Designing a minibinder for tetrahydrodipicolinate N-succinyltransferase

How can a small protein grip a surface that mixes exposed backbone, hydrophobic side chains and acidic groups? It must cover the greasy parts while compensating polar groups for the water they lose. The target here is 2,3,4,5-tetrahydropyridine-2,6-dicarboxylate N-succinyltransferase from Pseudomonadota, and the binder has 73 residues.

Target sequence: MACWRPLQANPTIIEDNCFIGARSEIVEGVIVEEGSVISMGVYIGQSTKIYDRETGEVHYGRVPAGSVVVSGNLPSKDGSYSLYCAVIVKKVDAKTLGKTGINELLRTIE

Starting binder: DRFVIYGSTVRAFNVNSKKYGLINALVFKRDGKWVVAYRSFDGSVVRMEPLSSDSMDEAEEEAKRIVRERLDQ

All structures and binding effects here are computed, and none is measured. Target residues are labelled as such, and all others belong to the binder. Each variant is made from and compared with the parent, the best design so far.

1. Problem: True or false: Gly7Pro/Asn24Gly/Phe41Leu would cost the binder some binding. Solution: True, predicted binding falls sharply, and the parent stays. In the parent, Gly7 makes a backbone hydrogen bond to target Glu28, Asn24 bonds to the backbone of target Ile20, and loop residue Phe41 rests against target Leu97, Gly98 and Ile102. The variant cannot be placed reliably. Proline restricts a loop and glycine removes a bonding side chain, so several causes are plausible.

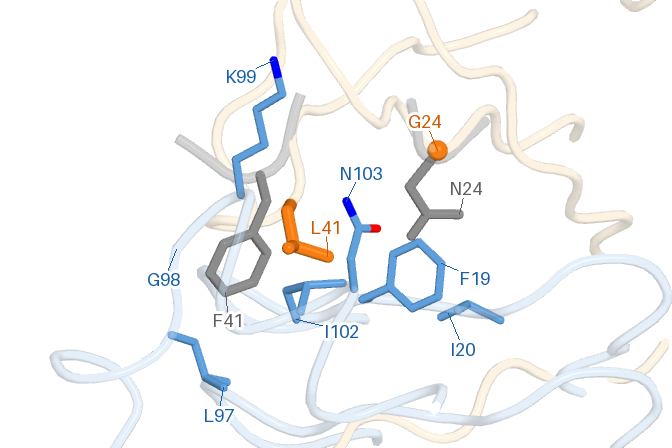
Phe41Leu and Asn24Gly overlaid on the parent's pose near target Phe19, Ile20 and Ile102, with old side chains gray, new ones orange and target residues blue. Each close-up shows one of several predicted models, with close polar atoms joined by dashes; a bond that most other predictions lack is treated as absent in the text.

2. Problem: Suppose Arg2His/Phe13Met were present. Would this be a poorer binder? Solution: Yes, it is predicted to be poorer and is dropped. His2 keeps the backbone hydrogen bond to target Asp16, and Met13, like phenylalanine, only grazes target Ala22. These contacts do not explain the decline.

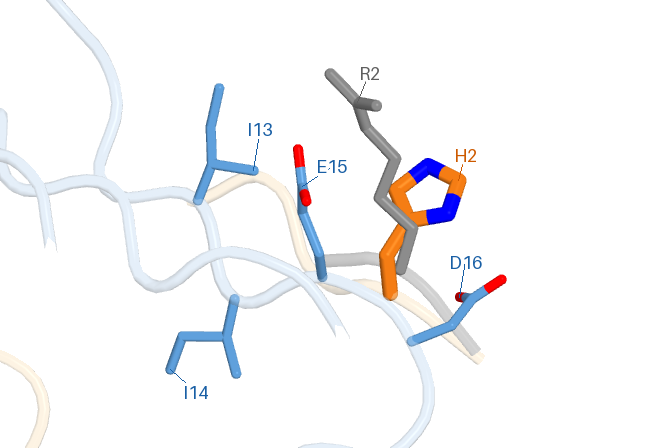
Arg2His beside target Glu15 and Asp16.

3. Problem: Is Tyr6Glu/Gly21Glu/Phe41Met bad news for binding? Solution: Yes, modelled binding suffers badly, so the parent stands. No dependable pose emerges. The parent's Tyr6 ring lies against target Pro11, a nonpolar contact that glutamate probably serves poorly. Changing Gly21, near target Lys99, or removing the Phe41 ring could also contribute.

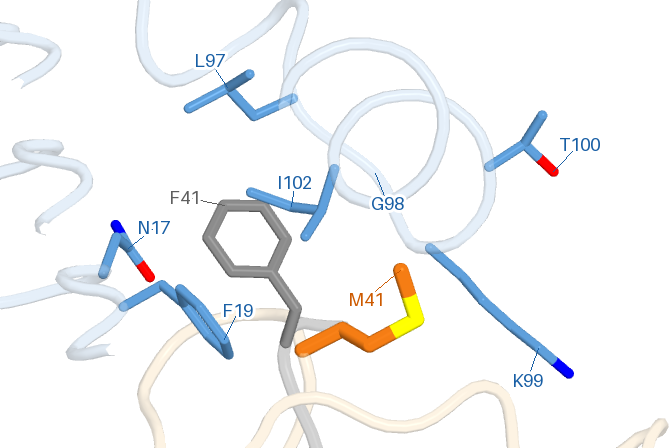
Phe41Met overlaid on the parent's pose near target Leu97, Gly98 and Ile102.

4. Problem: How does Val4Ala/Tyr6Trp/Arg11Tyr change affinity? Solution: Predicted affinity drops greatly, and the variant is discarded. In the parent, Val4 on the first strand contacts target Pro11 and Ile13, while Arg11 on the second forms a salt bridge with target Glu25. The new pose is uncertain, but alanine offers less surface, tyrosine lacks the positive charge, and tryptophan may crowd target Pro11.

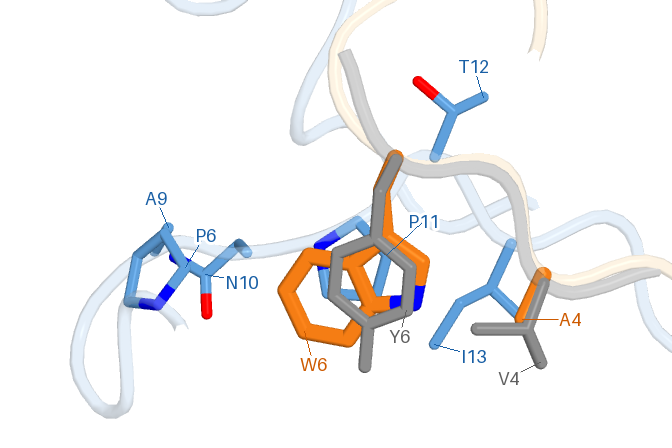
Tyr6Trp and Val4Ala near target Pro11 and Ile13.

5. Problem: Does Ser8Ala/Phe13Tyr/Phe41Ile reduce binding? Solution: Yes, it reduces computed binding and is not kept. Ala8 gains a backbone hydrogen bond to target Thr12, and Ile41 trades target Leu97 and Gly98 for target Phe19. Losses elsewhere may outweigh this: Phe3 stops packing against target Ile14, and hydrogen bonds to target Asn17 and Glu28 disappear.

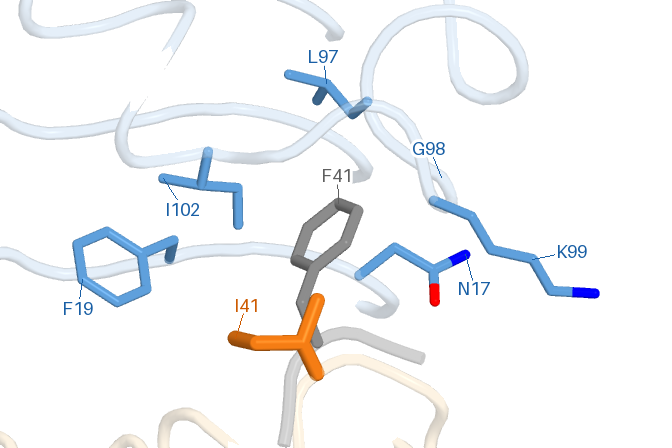
Phe41Ile among target Phe19, Leu97, Gly98 and Ile102.

6. Problem: Would Phe13Arg/Tyr20Met be worth keeping? Solution: No, predicted binding declines steeply. Arg13 replaces a neutral ring with a positive charge near target Arg23, while position 20 makes no lasting contact either way. Repulsion may explain why neighbouring Asn14 loses its hydrogen bonds to the backbone of target Ile20 and Ala22.

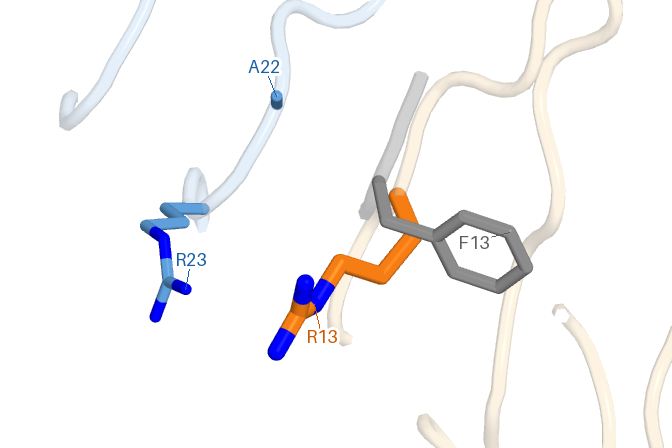
Phe13Arg beside target Ala22 and Arg23.

7. Problem: True or false: Gly7Asn/Asn16Met/Arg39Lys would cost some binding. Solution: False, predicted binding is about the same, and the parent remains. Asn7 preserves the bond to target Glu28, which uses the binder's backbone. Met16 and Lys39 merely brush the target.

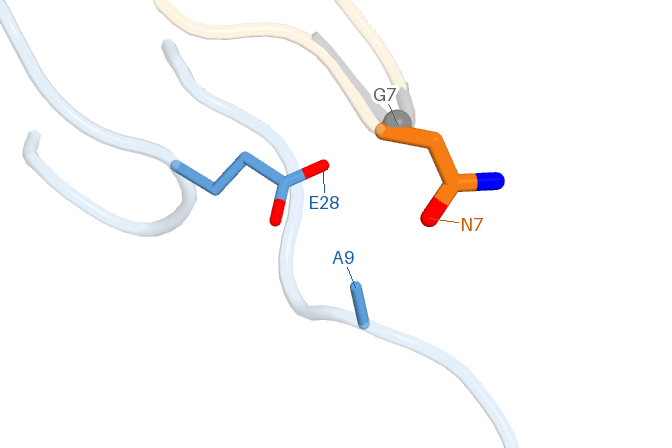
Gly7Asn near target Ala9 and Glu28.

8. Problem: Suppose Asp1Ser/Phe3Tyr/Asp54Ser were present. Would this be a poorer binder? Solution: No, it is predicted to be better and becomes the parent. Ser1 gives up aspartate's hydrogen bonds but removes a negative charge near target Asp16, plausibly easing repulsion. Tyr3 keeps the backbone pairing and packing with target Ile14, and position 54 makes no steady contact. No single replacement can claim the gain.

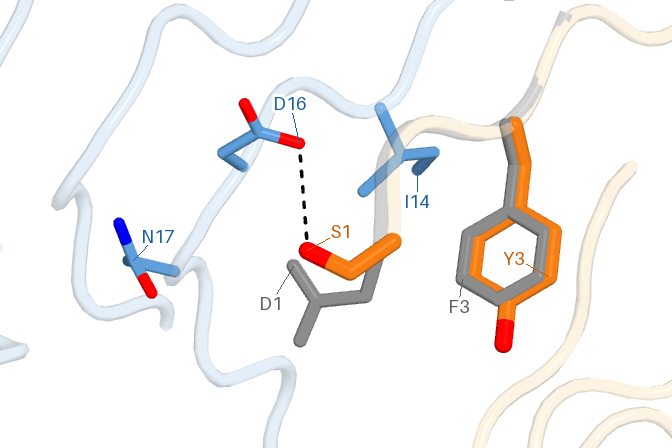
Asp1Ser and Phe3Tyr near target Ile14, Asp16 and Asn17.

9. Problem: Is Asn16Glu/Phe41Val bad news for binding? Solution: Yes, computed binding suffers greatly, and the pair is dropped. Phe41 contacts target Gly98, Lys99 and Ile102 in the parent, whereas neither Val41 nor Glu16 holds a contact here. Asn14 and Leu22 also let go of target Phe19, suggesting a wider loosening that either replacement could cause.

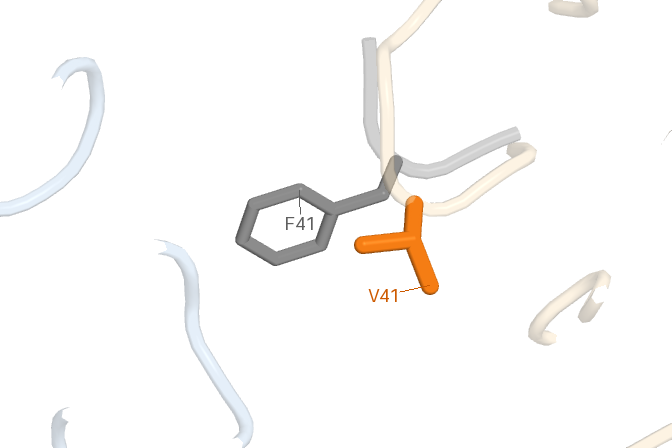
Phe41Val, with the parent overlaid on the variant's pose.

10. Problem: How does Arg2Tyr/Phe13Tyr change affinity? Solution: It is expected to lower it, so the parent stays. Tyr2 keeps the backbone bond to target Asp16 and adds packing against target Ile13 and Glu15, while Tyr13 skims target Ala22 and Arg23. The contacts leave the decline unexplained.

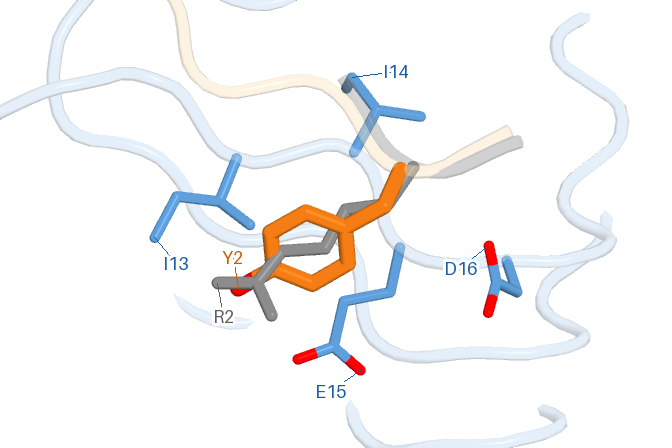
Arg2Tyr near target Ile13, Glu15 and Asp16.

11. Problem: Does Ser8Ala/Asn14Leu/Leu22Met reduce binding? Solution: Yes, predicted binding falls severely, and the variant is set aside. Its pose is unreliable. The parent's Asn14 and Leu22 both lean on target Phe19, and the Asn14 amide bonds to the backbone of target Ile20 and Ala22. Leucine is similar in size but cannot make those side-chain bonds, a likely contributor.

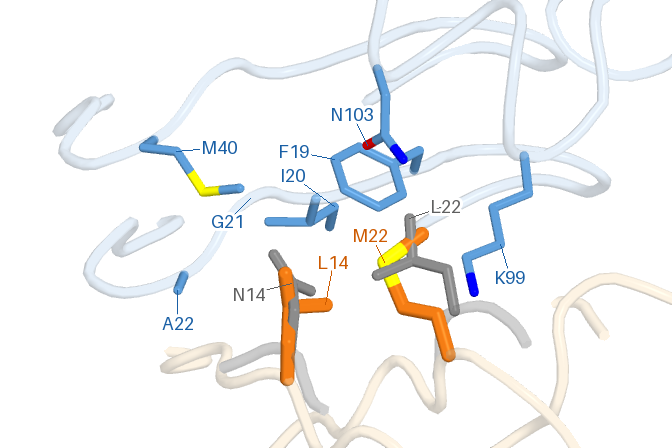
Asn14Leu and Leu22Met near target Phe19, Ile20 and Ala22.

12. Problem: Would Gly7Asn/Ala12Gly be worth keeping? Solution: No, modelled binding declines. Gly12 still pairs with the backbone of target Arg23 and Ser24 but lacks the methyl group that meets target Ile20. A new salt bridge from Glu60 to target Arg23 does not compensate. Since variant 7 tolerates Gly7Asn, Ala12Gly is the likelier cause.

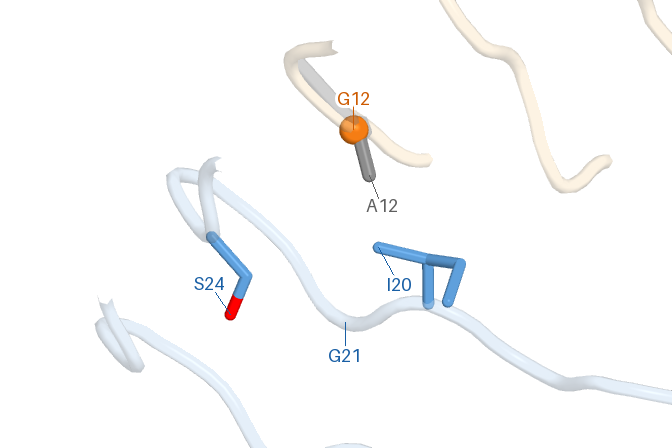
Ala12Gly near target Ile20, Gly21 and Ser24.

13. Problem: True or false: Tyr3Phe/Asn14Ser/Asn24Ser would cost some binding. Solution: True, the predicted loss is large, and the parent stands. Phe3 retains tyrosine's contacts with target Ile14. Both serines, however, lose the asparagines' hydrogen bonds to the target backbone, probably because they are too short to reach it.

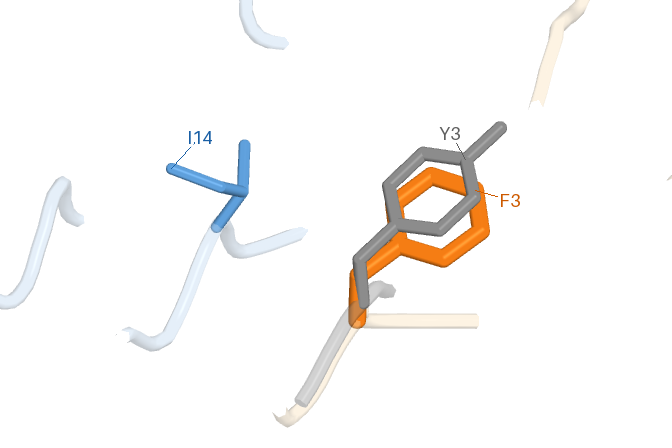
Tyr3Phe beside target Ile14.

14. Problem: Suppose Thr9Ser/Lys33Arg/Phe41Val were present. Would this be a poorer binder? Solution: No, it is computed to be better and becomes the parent. Val41 now meets target Phe19 and Ile102, and Asn24 gains packing against target Ile20. Ser9 keeps contact with target Glu25 but loses target Val27, and Arg33 has no steady partner. Phe41Val also appears in the much weaker variant 9, so the accompanying replacements seem to matter.

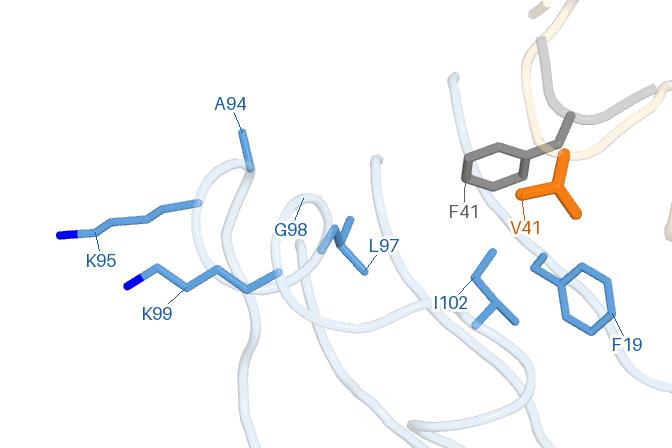
Phe41Val among target Phe19, Gly98, Lys99 and Ile102.

15. Problem: Is Arg39Glu/Val45Leu bad news for binding? Solution: No, predicted binding rises, making this the parent. Glu39 loses arginine's faint contact with target Asn17 and Cys18, and neither new strand residue steadily touches the target. Arg11 regains packing against target Glu25, but the direct contacts do not explain the gain.

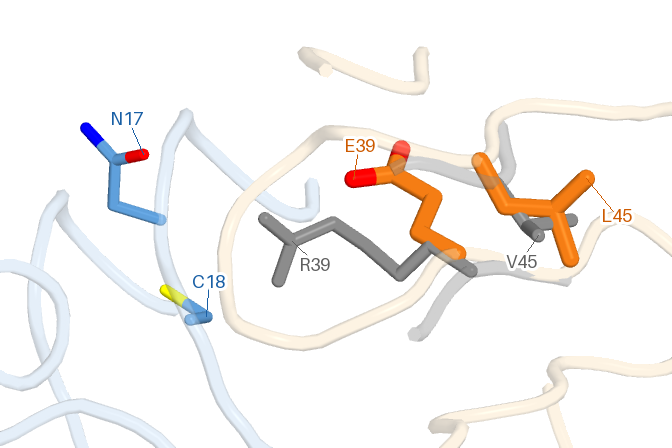
Arg39Glu and Val45Leu with target Asn17 and Cys18.

16. Problem: How does Tyr3Gly/Arg11Lys change affinity? Solution: Predicted affinity falls greatly, and neither replacement is kept. Gly3 loses both packing and backbone pairing with target Ile14, and Val4 leaves target Pro11 and Ile13, as though the first strand were peeling away. Lys11, although still positive, loses the salt bridge with target Glu25.

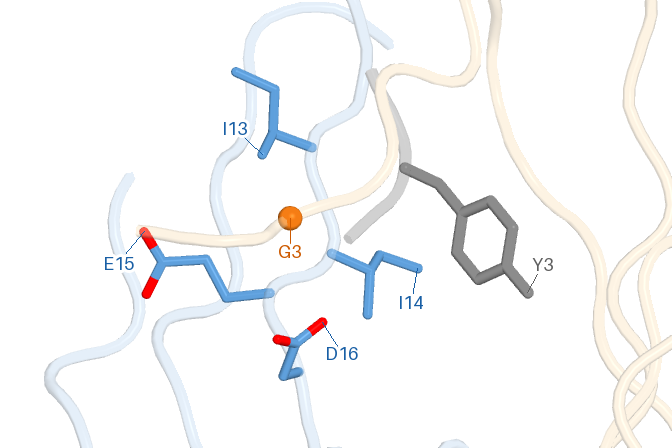
Tyr3Gly near target Ile13 and Ile14, with the parent overlaid on the variant's pose.

17. Problem: Does Ser9Thr/Arg33Ser reduce binding? Solution: No, modelled binding roughly holds, and the parent remains. The parent's Ser9 contacts target Glu25 and Val27 and hydrogen-bonds to the glutamate. Thr9 keeps the packing without that bond, suggesting either small side chain serves. Position 33 still has no steady contact.

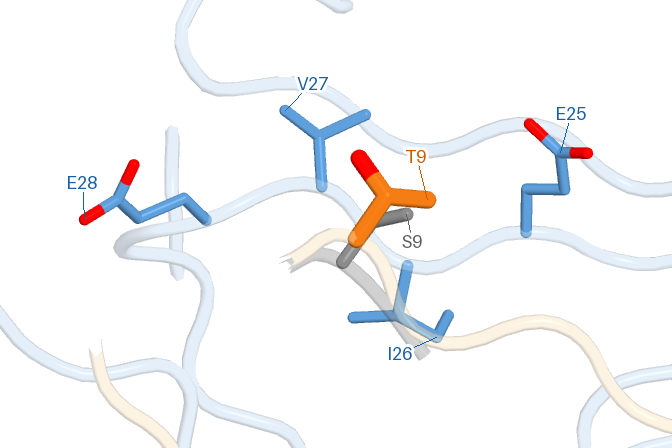
Ser9Thr near target Glu25 and Val27.

The best design is variant 15, predicted to bind far better than the start. It carries Asp1Ser/Phe3Tyr/Thr9Ser/Lys33Arg/Arg39Glu/Phe41Val/Val45Leu/Asp54Ser, and its interface is modelled with confidence.

Final binder: SRYVIYGSSVRAFNVNSKKYGLINALVFKRDGRWVVAYESVDGSLVRMEPLSSSSMDEAEEEAKRIVRERLDQ

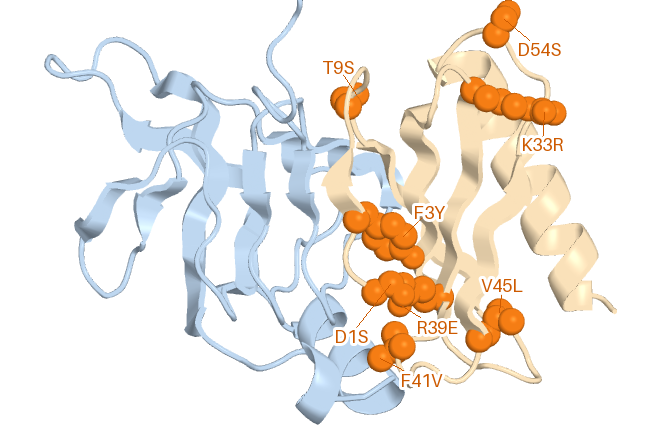
The final complex, with the target pale blue, the binder pale orange and side chains that differ from the start as orange spheres.

The predictions favor a binder whose strands pair with the target's backbone: Tyr3 and Ile5 with target Ile14 and Thr12, and Val10 and Ala12 with target Ile26, Arg23 and Ser24. Around that pairing they favor aromatic rings at 3 and 6, valine at 4, alanine at 12, and leucines at 22 and 26 to cover hydrophobic patches. The preferred polar anchors are Arg11, facing target Glu25, and the amides of Asn14 and Asn24, which reach the backbone around target Ile20. Position 9 accepts serine or threonine, while the suitable hydrophobic residue at 41 appears to depend on context.

Because replacements always come in groups, individual preferences remain inferences. The predictions argue against glycine in the contacting strands, shorter or nonpolar substitutes for the two asparagines, replacing Phe13, and placing like charges beside target Asp16 or Arg23.